# A minibinder on the surface of an RloB-like protein

The surface that this 71-residue minibinder covers on its target, an RloB-like protein, is made of helices and adjoining loops, with small nonpolar side chains set among polar and acidic ones. All structures and binding effects here are model predictions, not experimental findings.

Target sequence: MSKSRPQKQTLLLVGEGHDEEAFLKYLKSQLVGREVGLEVKIKNAKGKGAKHVVEWTIRQAKNADYDRVAVLLDTDQDWTPAVKKQAKSKKIIVLESDPCFEAMLLRLYGVTPERDSKKLKRQFEPYVNNAATNSVNYAEYFNPDALKSKRHLEKTIDQLLILLNT

Starting binder: SIITMMIITSIQIAIVSVIARALTKRYNYYANEDPESDEAKYYYILAARALRVKHALRRRYESLERELRAQ

Here is the predicted structure of the unmutated complex.
């Protein structure tokens, strides 16, 4: 009798907005191959702060069986102790970008993130070829080799690579 | 010499930058029509590869720069 193949582990990975979704899709395209033993679903909660992201993710997780559920969210809006408890009670792995996603990625390159959102966007745009919602544009500065070499700089980057079996 | 290798590397970065930009433009053109088309997928792979090569060349330039300063 033939042996059954091992089932792939399933991971739901939710981004807060379009930039995060693009980044996560890029990493999936580079790190999650047919032979990895991991199936990754990327979803976009469409912003509105950390409370919304967590609540939206809880609803998504009710409709399908995932082995692990993780969210990538900004800490600058609605990231409260109550929301942290809610995520923990539902076993959601929280990847915090403090204060936000762009600031976290800029710190990988030693750039001090601007506090003004317009200035921060201008700082970030060259790192993603002026189109942060386009997943291919993460390949130059945020490819797997770059992230592996810099994972000690940001806990969230290290945790994300671990989730993707890296 | 280290300086000669840095000059060659910077020329390679310039060439790859032009190539990556052209491939990304082609990807954007096809993806705007249909992100799941064979053409969009093909140019995604090529553009991402060129951008990773650009990154590797930049790292080599930085390594050469450190070596020069160590002299």
């Amino acid at each position: 009798m033939s042996k059954s193949r091992p089932q792939k582990q399933t991971l739901l990975l939710v981004g807060e907005g379009h930039d995060e979704e693009a980044f996560l899709k890029y990493l999936k395209s580079q790190l999650v191959g047919r032979e990895v033993g991991l199936e990754v679903k990327i979803k976009n909660a469409k912003g509105k702060g950390a409370k919304h992201v967590v609540e939206w993710t809880i609803r998504q997780a009710k409709n399908a069986d995932y082995d692990r559920v993780a969210v990538l969210l900004d800490t600058d809006q609605d990231w409260t102790p109550a929301v942290k408890k809610q995520a923990k009670s539902k076993k959601i792995i929280v990847l915090e970008s403090d204060p936000c996603f762009e600031a976290m990625l800029l710190r990988l390159y030693g750039v001090t993130p601007e506090r003004d959102s317009k200035k921060l966007k201008r700082q970030f745009e060259p790192y993603v070829n002026n189109a942060a919602t386009n997943s291919v544009n993460y390949a130059e500065y945020f490819n797997p080799d770059a992230l592996k070499s810099k994972r000690h700089l940001e806990k969230t980057i290290d945790q994300l690579l671990i989730l993707l079996n890296t | 010499s280290i300086i000669t290798m840095m000059i060659i590397t910077s020329i390679q970065i310039a060439i790859v930058s032009v190539i990556a930009r052209a491939l990304t433009k082609r990807y954007n053109y096809y993806a705007n029509e249909d992100p799941e088309s064979d053409e969009a997928k093909y140019y995604y792979i090529l553009a991402a590869r060129a951008l990773r090569v650009k990154h590797a060349l930049r790292r080599r330039y930085e390594s050469l720069e450190r070596e020069l300063r160590a002299q």

The binder's second helix supplies most of the contacts, with help from the first. Each variant is made from, and compared with, the current lead, initially the starting binder. Replacements are carried forward only where stated. Target residues are marked as such, and all others belong to the binder.

## The second helix and its neighbours

Problem: Will the target be bound less tightly after Ala48→Gln and Lys54→Arg?

Solution: Yes, less tightly, the model predicts. Gln48, like alanine, only grazes the target. Arg54 keeps the salt bridge to target Glu140 and adds a hydrogen bond to target Asn129, but loses lysine's packing. Other contacts shift too, and neither replacement can be blamed alone.

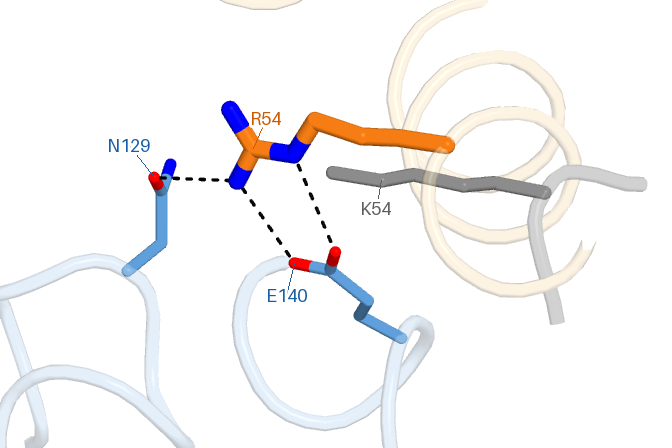
Lys54→Arg beside target Asn129 and Glu140, with the old side chain gray, the new orange and target residues blue. Only one of the repeated predictions is pictured each time, with dashes for its possible hydrogen bonds; a bond that most other predictions lack is treated as absent in the text.

Problem: Is binding better after Ala48→Pro, or not?

Solution: It is predicted to be far worse. Ala48 lightly touches target Gln30, Val136 and Ala139, whereas the variant cannot be placed reliably. Proline lacks a backbone amide hydrogen and probably disrupts the helix.

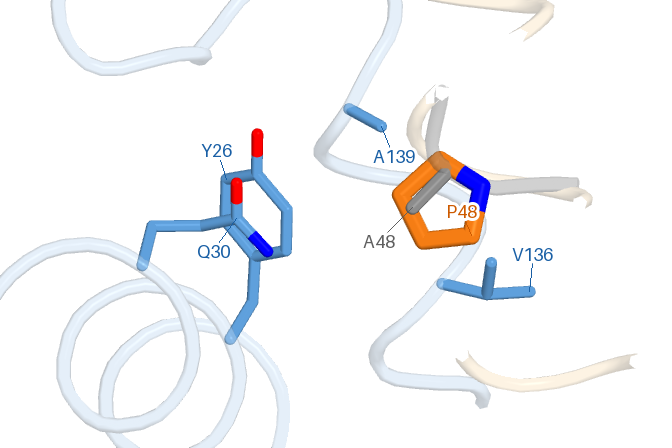
Ala48→Pro, overlaid on the earlier pose, near target Gln30, Val136 and Ala139.

Problem: Does Leu51→Pro leave binding better or worse than in the current lead?

Solution: Far worse, by prediction. Leu51 rests against target Ala139 and Glu140, and no dependable complex emerges with proline, which likely both removes that packing and distorts the helix.

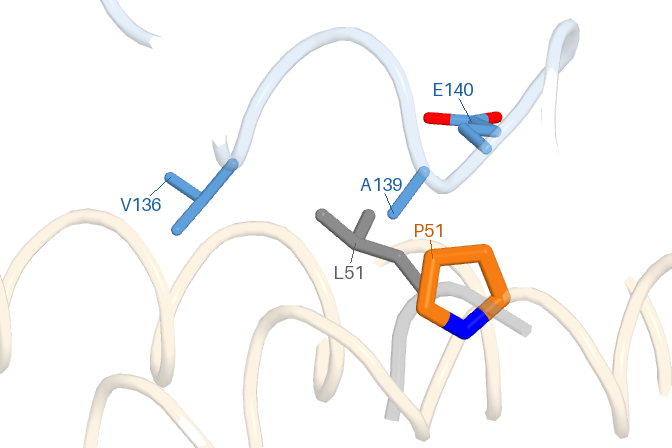
Leu51→Pro beside target Val136, Ala139 and Glu140.

Problem: Does Leu51→Phe improve complementarity with the target?

Solution: No, predicted binding is about unchanged, and leucine stays. Phenylalanine covers the same target residues, Ala139 and Glu140, although Tyr27 loses its packing against target Val136. A larger hydrophobic side chain seems to fit without adding anything.

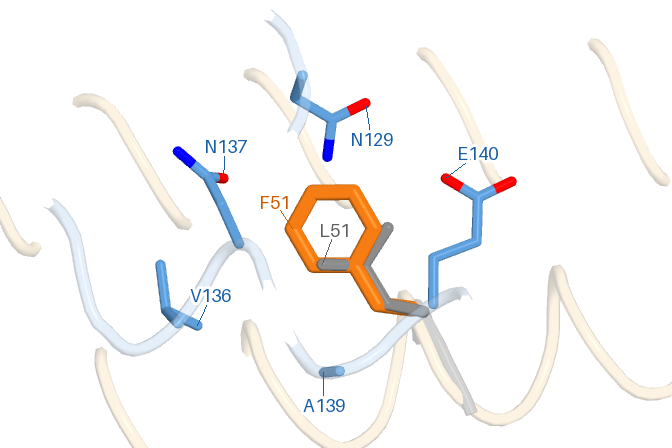
Leu51→Phe beside target Val136, Ala139 and Glu140.

Problem: Relative to the current lead, is the Leu51→Arg variant a tighter or a looser binder?

Solution: Much looser in the model, with no trustworthy placement. Although target Glu140 is acidic, burying a charge where leucine lies against it and target Ala139 is probably costly.

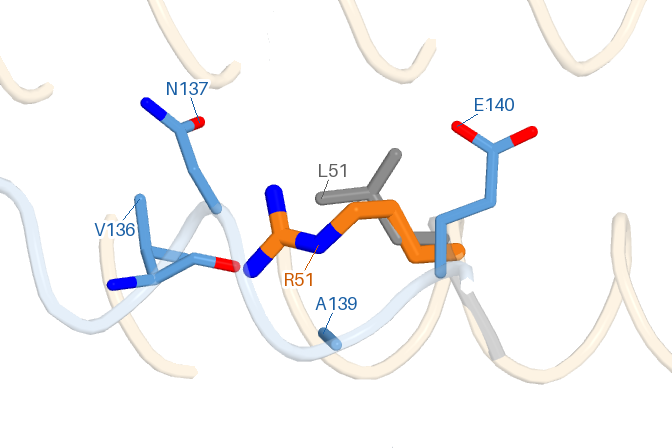
Leu51→Arg, overlaid on the earlier pose, near target Ala139 and Glu140.

Problem: What is the binding consequence of Asn28→Arg with Arg52→Ser?

Solution: Greatly reduced predicted binding. In the current lead, Asn28 on the first helix hydrogen-bonds to target Asn134, while Arg52 hydrogen-bonds to target Gln30 and forms a salt bridge with target Asp145. The variant's pose is uncertain, and this pair cannot show which replacement is responsible.

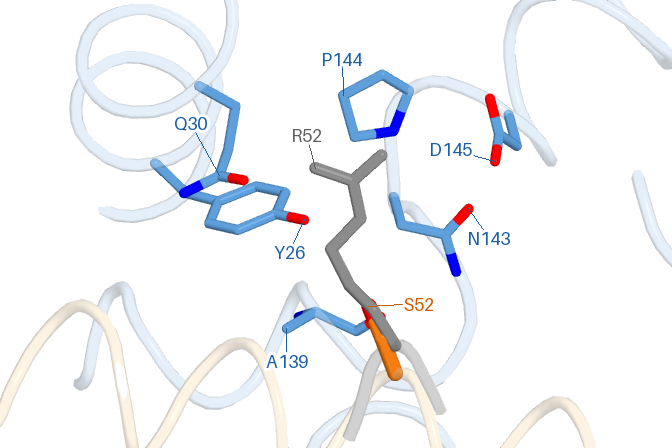
Arg52→Ser beside target Gln30, Asn143, Pro144 and Asp145.

Problem: Will the target be bound less tightly after Leu51→Val?

Solution: Yes, far less tightly in the prediction, which finds no convincing pose. Valine is hydrophobic but shorter and less suited to helices, so it may fail to reach target Ala139 and Glu140.

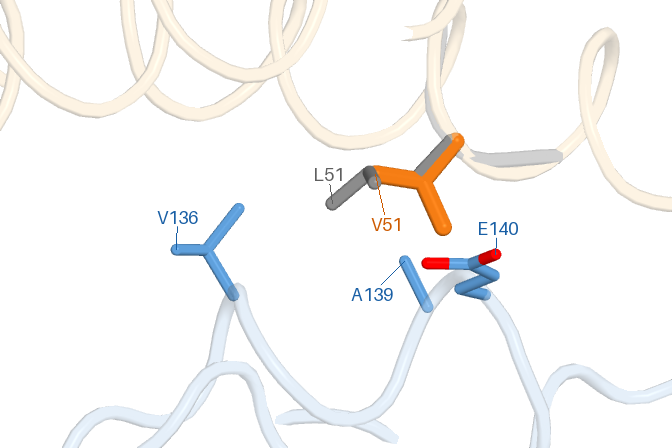
Leu51→Val, overlaid on the earlier pose, near target Ala139 and Glu140.

## Polar contacts around the target's loops

Problem: Is binding better after Asn28→His, or not?

Solution: No, computed binding is far worse, and the new contacts are uncertain. The bulkier histidine ring may be unable to reproduce asparagine's hydrogen bond to target Asn134.

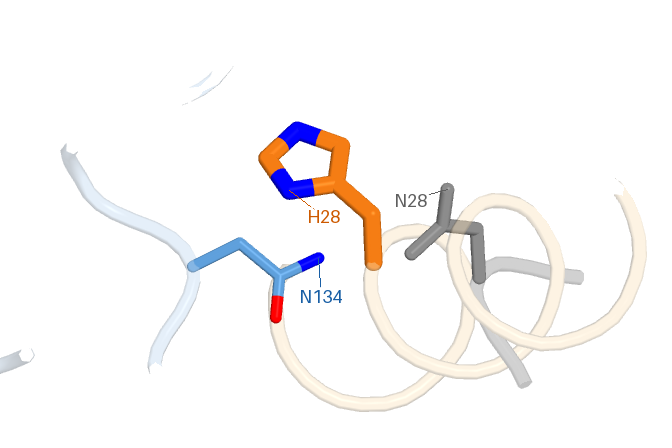
Asn28→His beside target Asn134.

Problem: Does Arg52→Val leave the target bound better or worse?

Solution: Worse, the model suggests. Valine still lies against target Asn143 but gives up arginine's contacts with target Gln30, Pro144 and Asp145. His55 also loses its packing against target Asn143, and a new hydrogen bond from Arg58 to target Tyr141 apparently does not compensate.

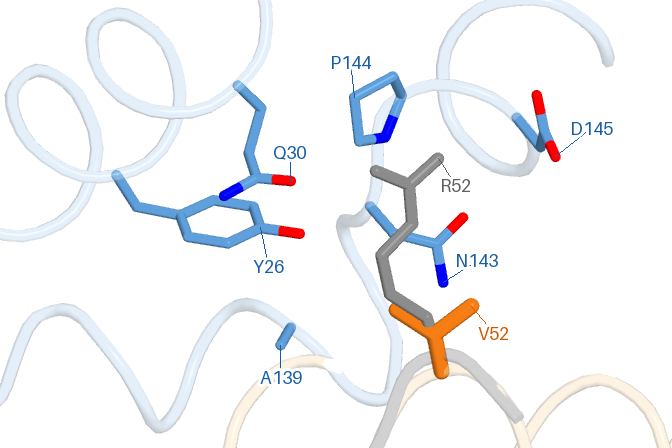
Arg52→Val beside target Gln30, Asn143, Pro144 and Asp145.

Problem: Does Arg58→Tyr improve complementarity at the interface?

Solution: No, predicted binding worsens sharply, leaving no reliable pose. Arg58, on the second helix, forms a salt bridge with target Glu140, and neutral tyrosine presumably cannot replace that attraction.

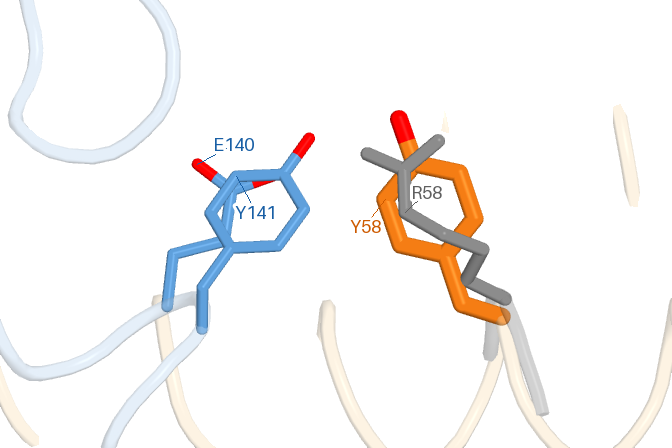
Arg58→Tyr, overlaid on the earlier pose, near target Glu140 and Tyr141.

Problem: Is the variant with Leu51→His and His55→Asn tighter or looser than the current lead?

Solution: Far looser by prediction, with its placement unresolved. A polar ring replaces the leucine against target Ala139. Also gone is His55, which hydrogen-bonds to the backbone of target Glu140 and rests against target Asn143 and Ala146. Either change could matter.

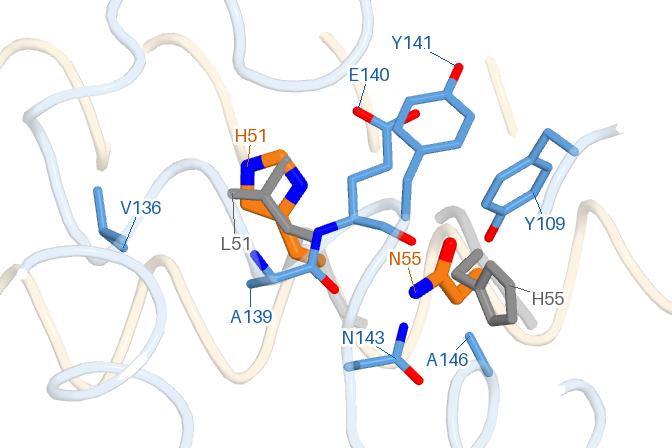
Leu51→His and His55→Asn, overlaid on the earlier pose, near target Ala139, Glu140 and Asn143.

Problem: What does Lys54→Met mean for binding?

Solution: A large predicted reduction, with no dependable complex. Lys54 both lies along target Glu140 and pairs with its charge. Methionine has a similar shape but is neutral, suggesting that the charge matters.

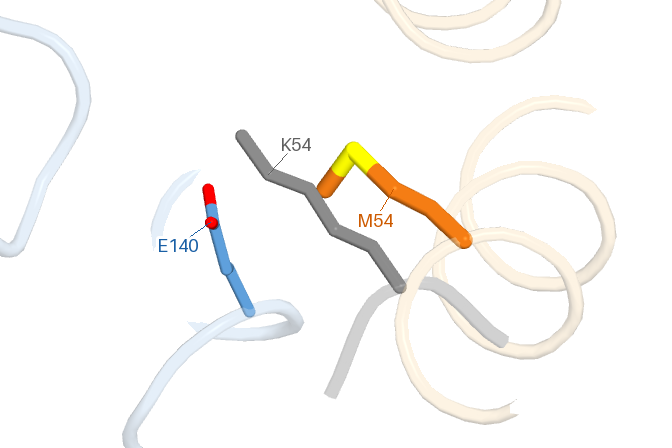
Lys54→Met beside target Glu140.

## The patch around target Val136 and Ala139

Problem: Will the target be bound less tightly after Tyr27→Met and Tyr44→Met?

Solution: Yes, far less tightly in the model, which cannot settle on a pose. The tyrosines, one on each helix, both press against target Val136, and Tyr44 hydrogen-bonds to target Ser29 and Ser135. Methionine offers neither ring nor hydroxyl, though the two effects cannot be separated.

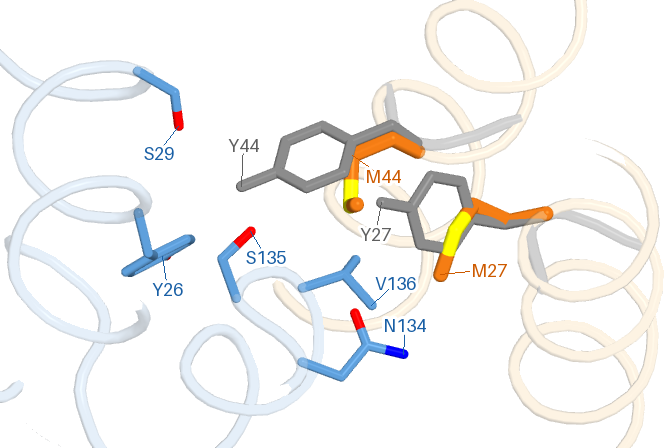
Tyr27→Met and Tyr44→Met, overlaid on the earlier pose, near target Ser29, Ser135 and Val136.

Problem: Is binding better after Arg52→Ser alone, or not?

Solution: Better, yes, by prediction, and this variant becomes the current lead. Serine gives up arginine's hydrogen bond and salt bridge and only brushes target Tyr26, Ala139 and Asn143, while His55 shifts its packing from target Asn143 to target Tyr109. These contacts do not readily explain the gain, though a small polar residue may fit more easily than arginine or branched, nonpolar valine. The result points to Asn28→Arg as the likely liability in the earlier pair.

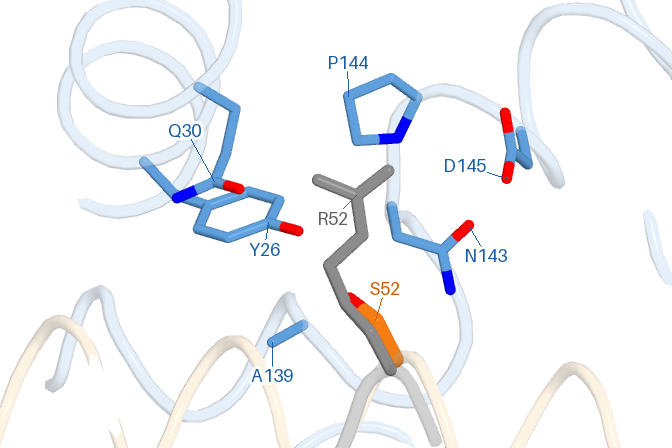
Arg52→Ser beside target Tyr26, Ala139, Asn143 and Asp145.

Problem: Does Ala48→Leu leave binding better or worse than in the current lead?

Solution: Far worse, as computed, with no credible pose. Alanine already skims target Tyr26, Gln30, Val136 and Ala139, so leucine probably has too little room.

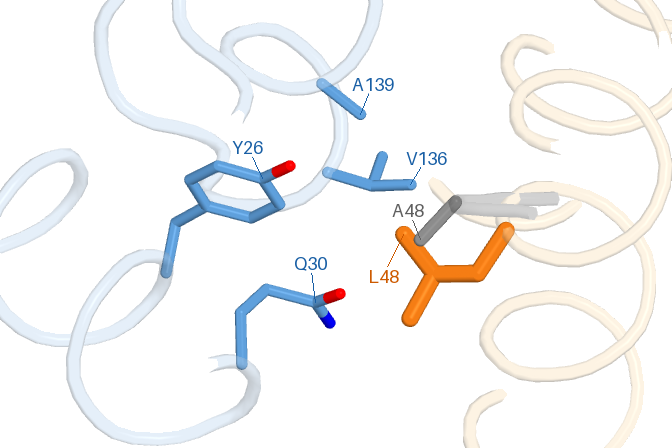
Ala48→Leu among target Tyr26, Gln30, Val136 and Ala139.

## Target Glu140 and the flanking surfaces

Problem: Do Thr24→Val and Arg59→Glu improve complementarity with the target?

Solution: Yes, predicted binding improves, and both join Ser52 in the current lead. On the first helix, Thr24 grazes target Val136 and Asn137, whereas Val24 grazes target Asn129 and Asn137. On the second, position 59 trades a slight contact with target Asp145 for one with target Lys150, whose charge may suit glutamate. His55 gains a hydrogen bond to target Tyr109, and Arg58 one to target Tyr141. Neither replacement can be credited alone.

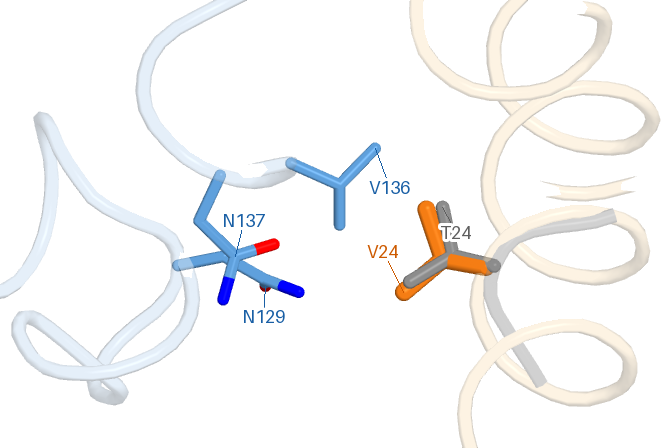
Thr24→Val beside target Asn129, Val136 and Asn137.

Problem: Is the variant with Lys54→Tyr and His55→Tyr a tighter or a looser binder?

Solution: It is expected to be much looser, and its contacts are uncertain. It removes the lysine paired with target Glu140 and the histidine nestled against target Tyr109, Glu140 and Tyr141. Lost charge, added bulk or both may be responsible.

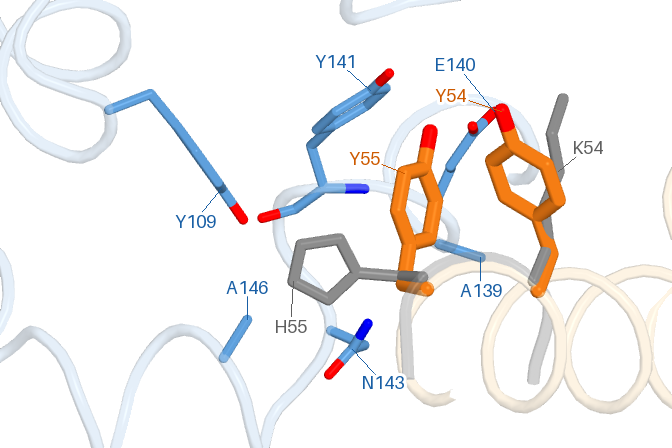
Lys54→Tyr and His55→Tyr, overlaid on the earlier pose, near target Tyr109, Glu140 and Tyr141.

Problem: What is the binding consequence of His55→Gly?

Solution: Enhanced predicted binding, so Gly55 enters the current lead. Histidine's hydrogen bonds and packing disappear, leaving only a faint contact with target Glu140. However, Leu51 now also rests against target Val136, and Glu59 forms a salt bridge with target Lys150. Removing the side chain may let its neighbours settle closer.

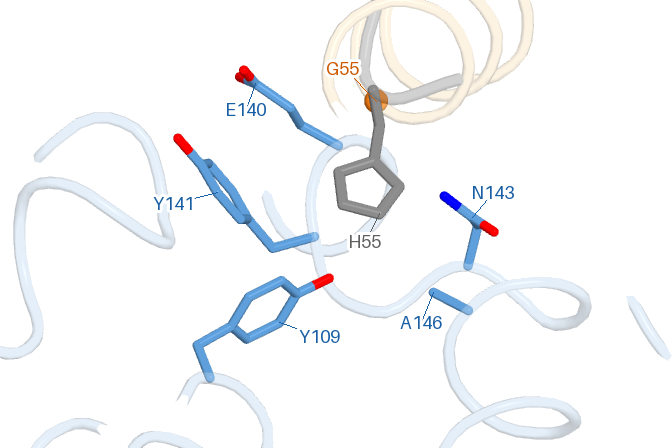
His55→Gly beside target Tyr109, Glu140 and Tyr141.

Problem: Will the target be bound less tightly after Tyr44→Met and Lys54→Tyr?

Solution: Yes, far less tightly, the model predicts. Met44 still lies against target Ser135 and Val136 but lacks the hydrogen bonds to target Ser29 and Ser135. Tyr54 touches target Glu140 without a salt bridge, and Glu59 loses its bridge to target Lys150. Packing alone seems insufficient, although neither replacement is isolated.

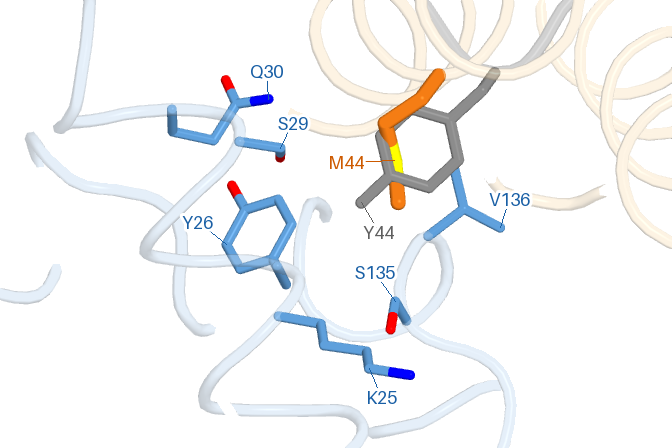
Tyr44→Met beside target Ser29, Ser135 and Val136.

## The interface as a whole

The best design carries Thr24→Val, Arg52→Ser, His55→Gly and Arg59→Glu. It is predicted to bind far better than the starting binder, with a confidently modelled interface.

Final binder: SIITMMIITSIQIAIVSVIARALVKRYNYYANEDPESDEAKYYYILAARALSVKGALRERYESLERELRAQ

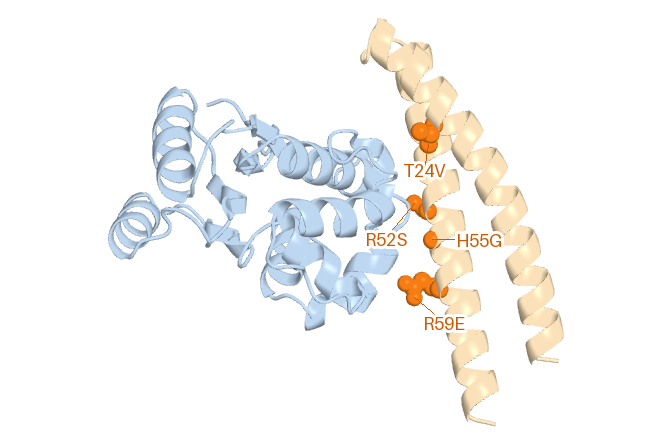
The final complex, with the target pale blue, the binder pale orange and side chains that differ from the start as orange spheres.

The predictions favor positive side chains at binder positions 54 and 58, both paired with target Glu140, and a sizeable hydrophobic residue at 51, leucine or phenylalanine, over target Ala139. They also favor keeping Asn28 for its hydrogen bond to target Asn134, and a small alanine at 48. Tyr27 and Tyr44 cover target Val136, with Tyr44 bonding to target Ser29 and Ser135, though their support comes only from paired replacements.

Around these anchors, the model prefers serine at 52, glycine at 55, and Val24 together with Glu59, which faces target Lys150. It disfavors proline at 48 or 51, bulk at 48, a short or charged residue at 51, valine at 52, and neutralizing either salt-bridge partner of target Glu140.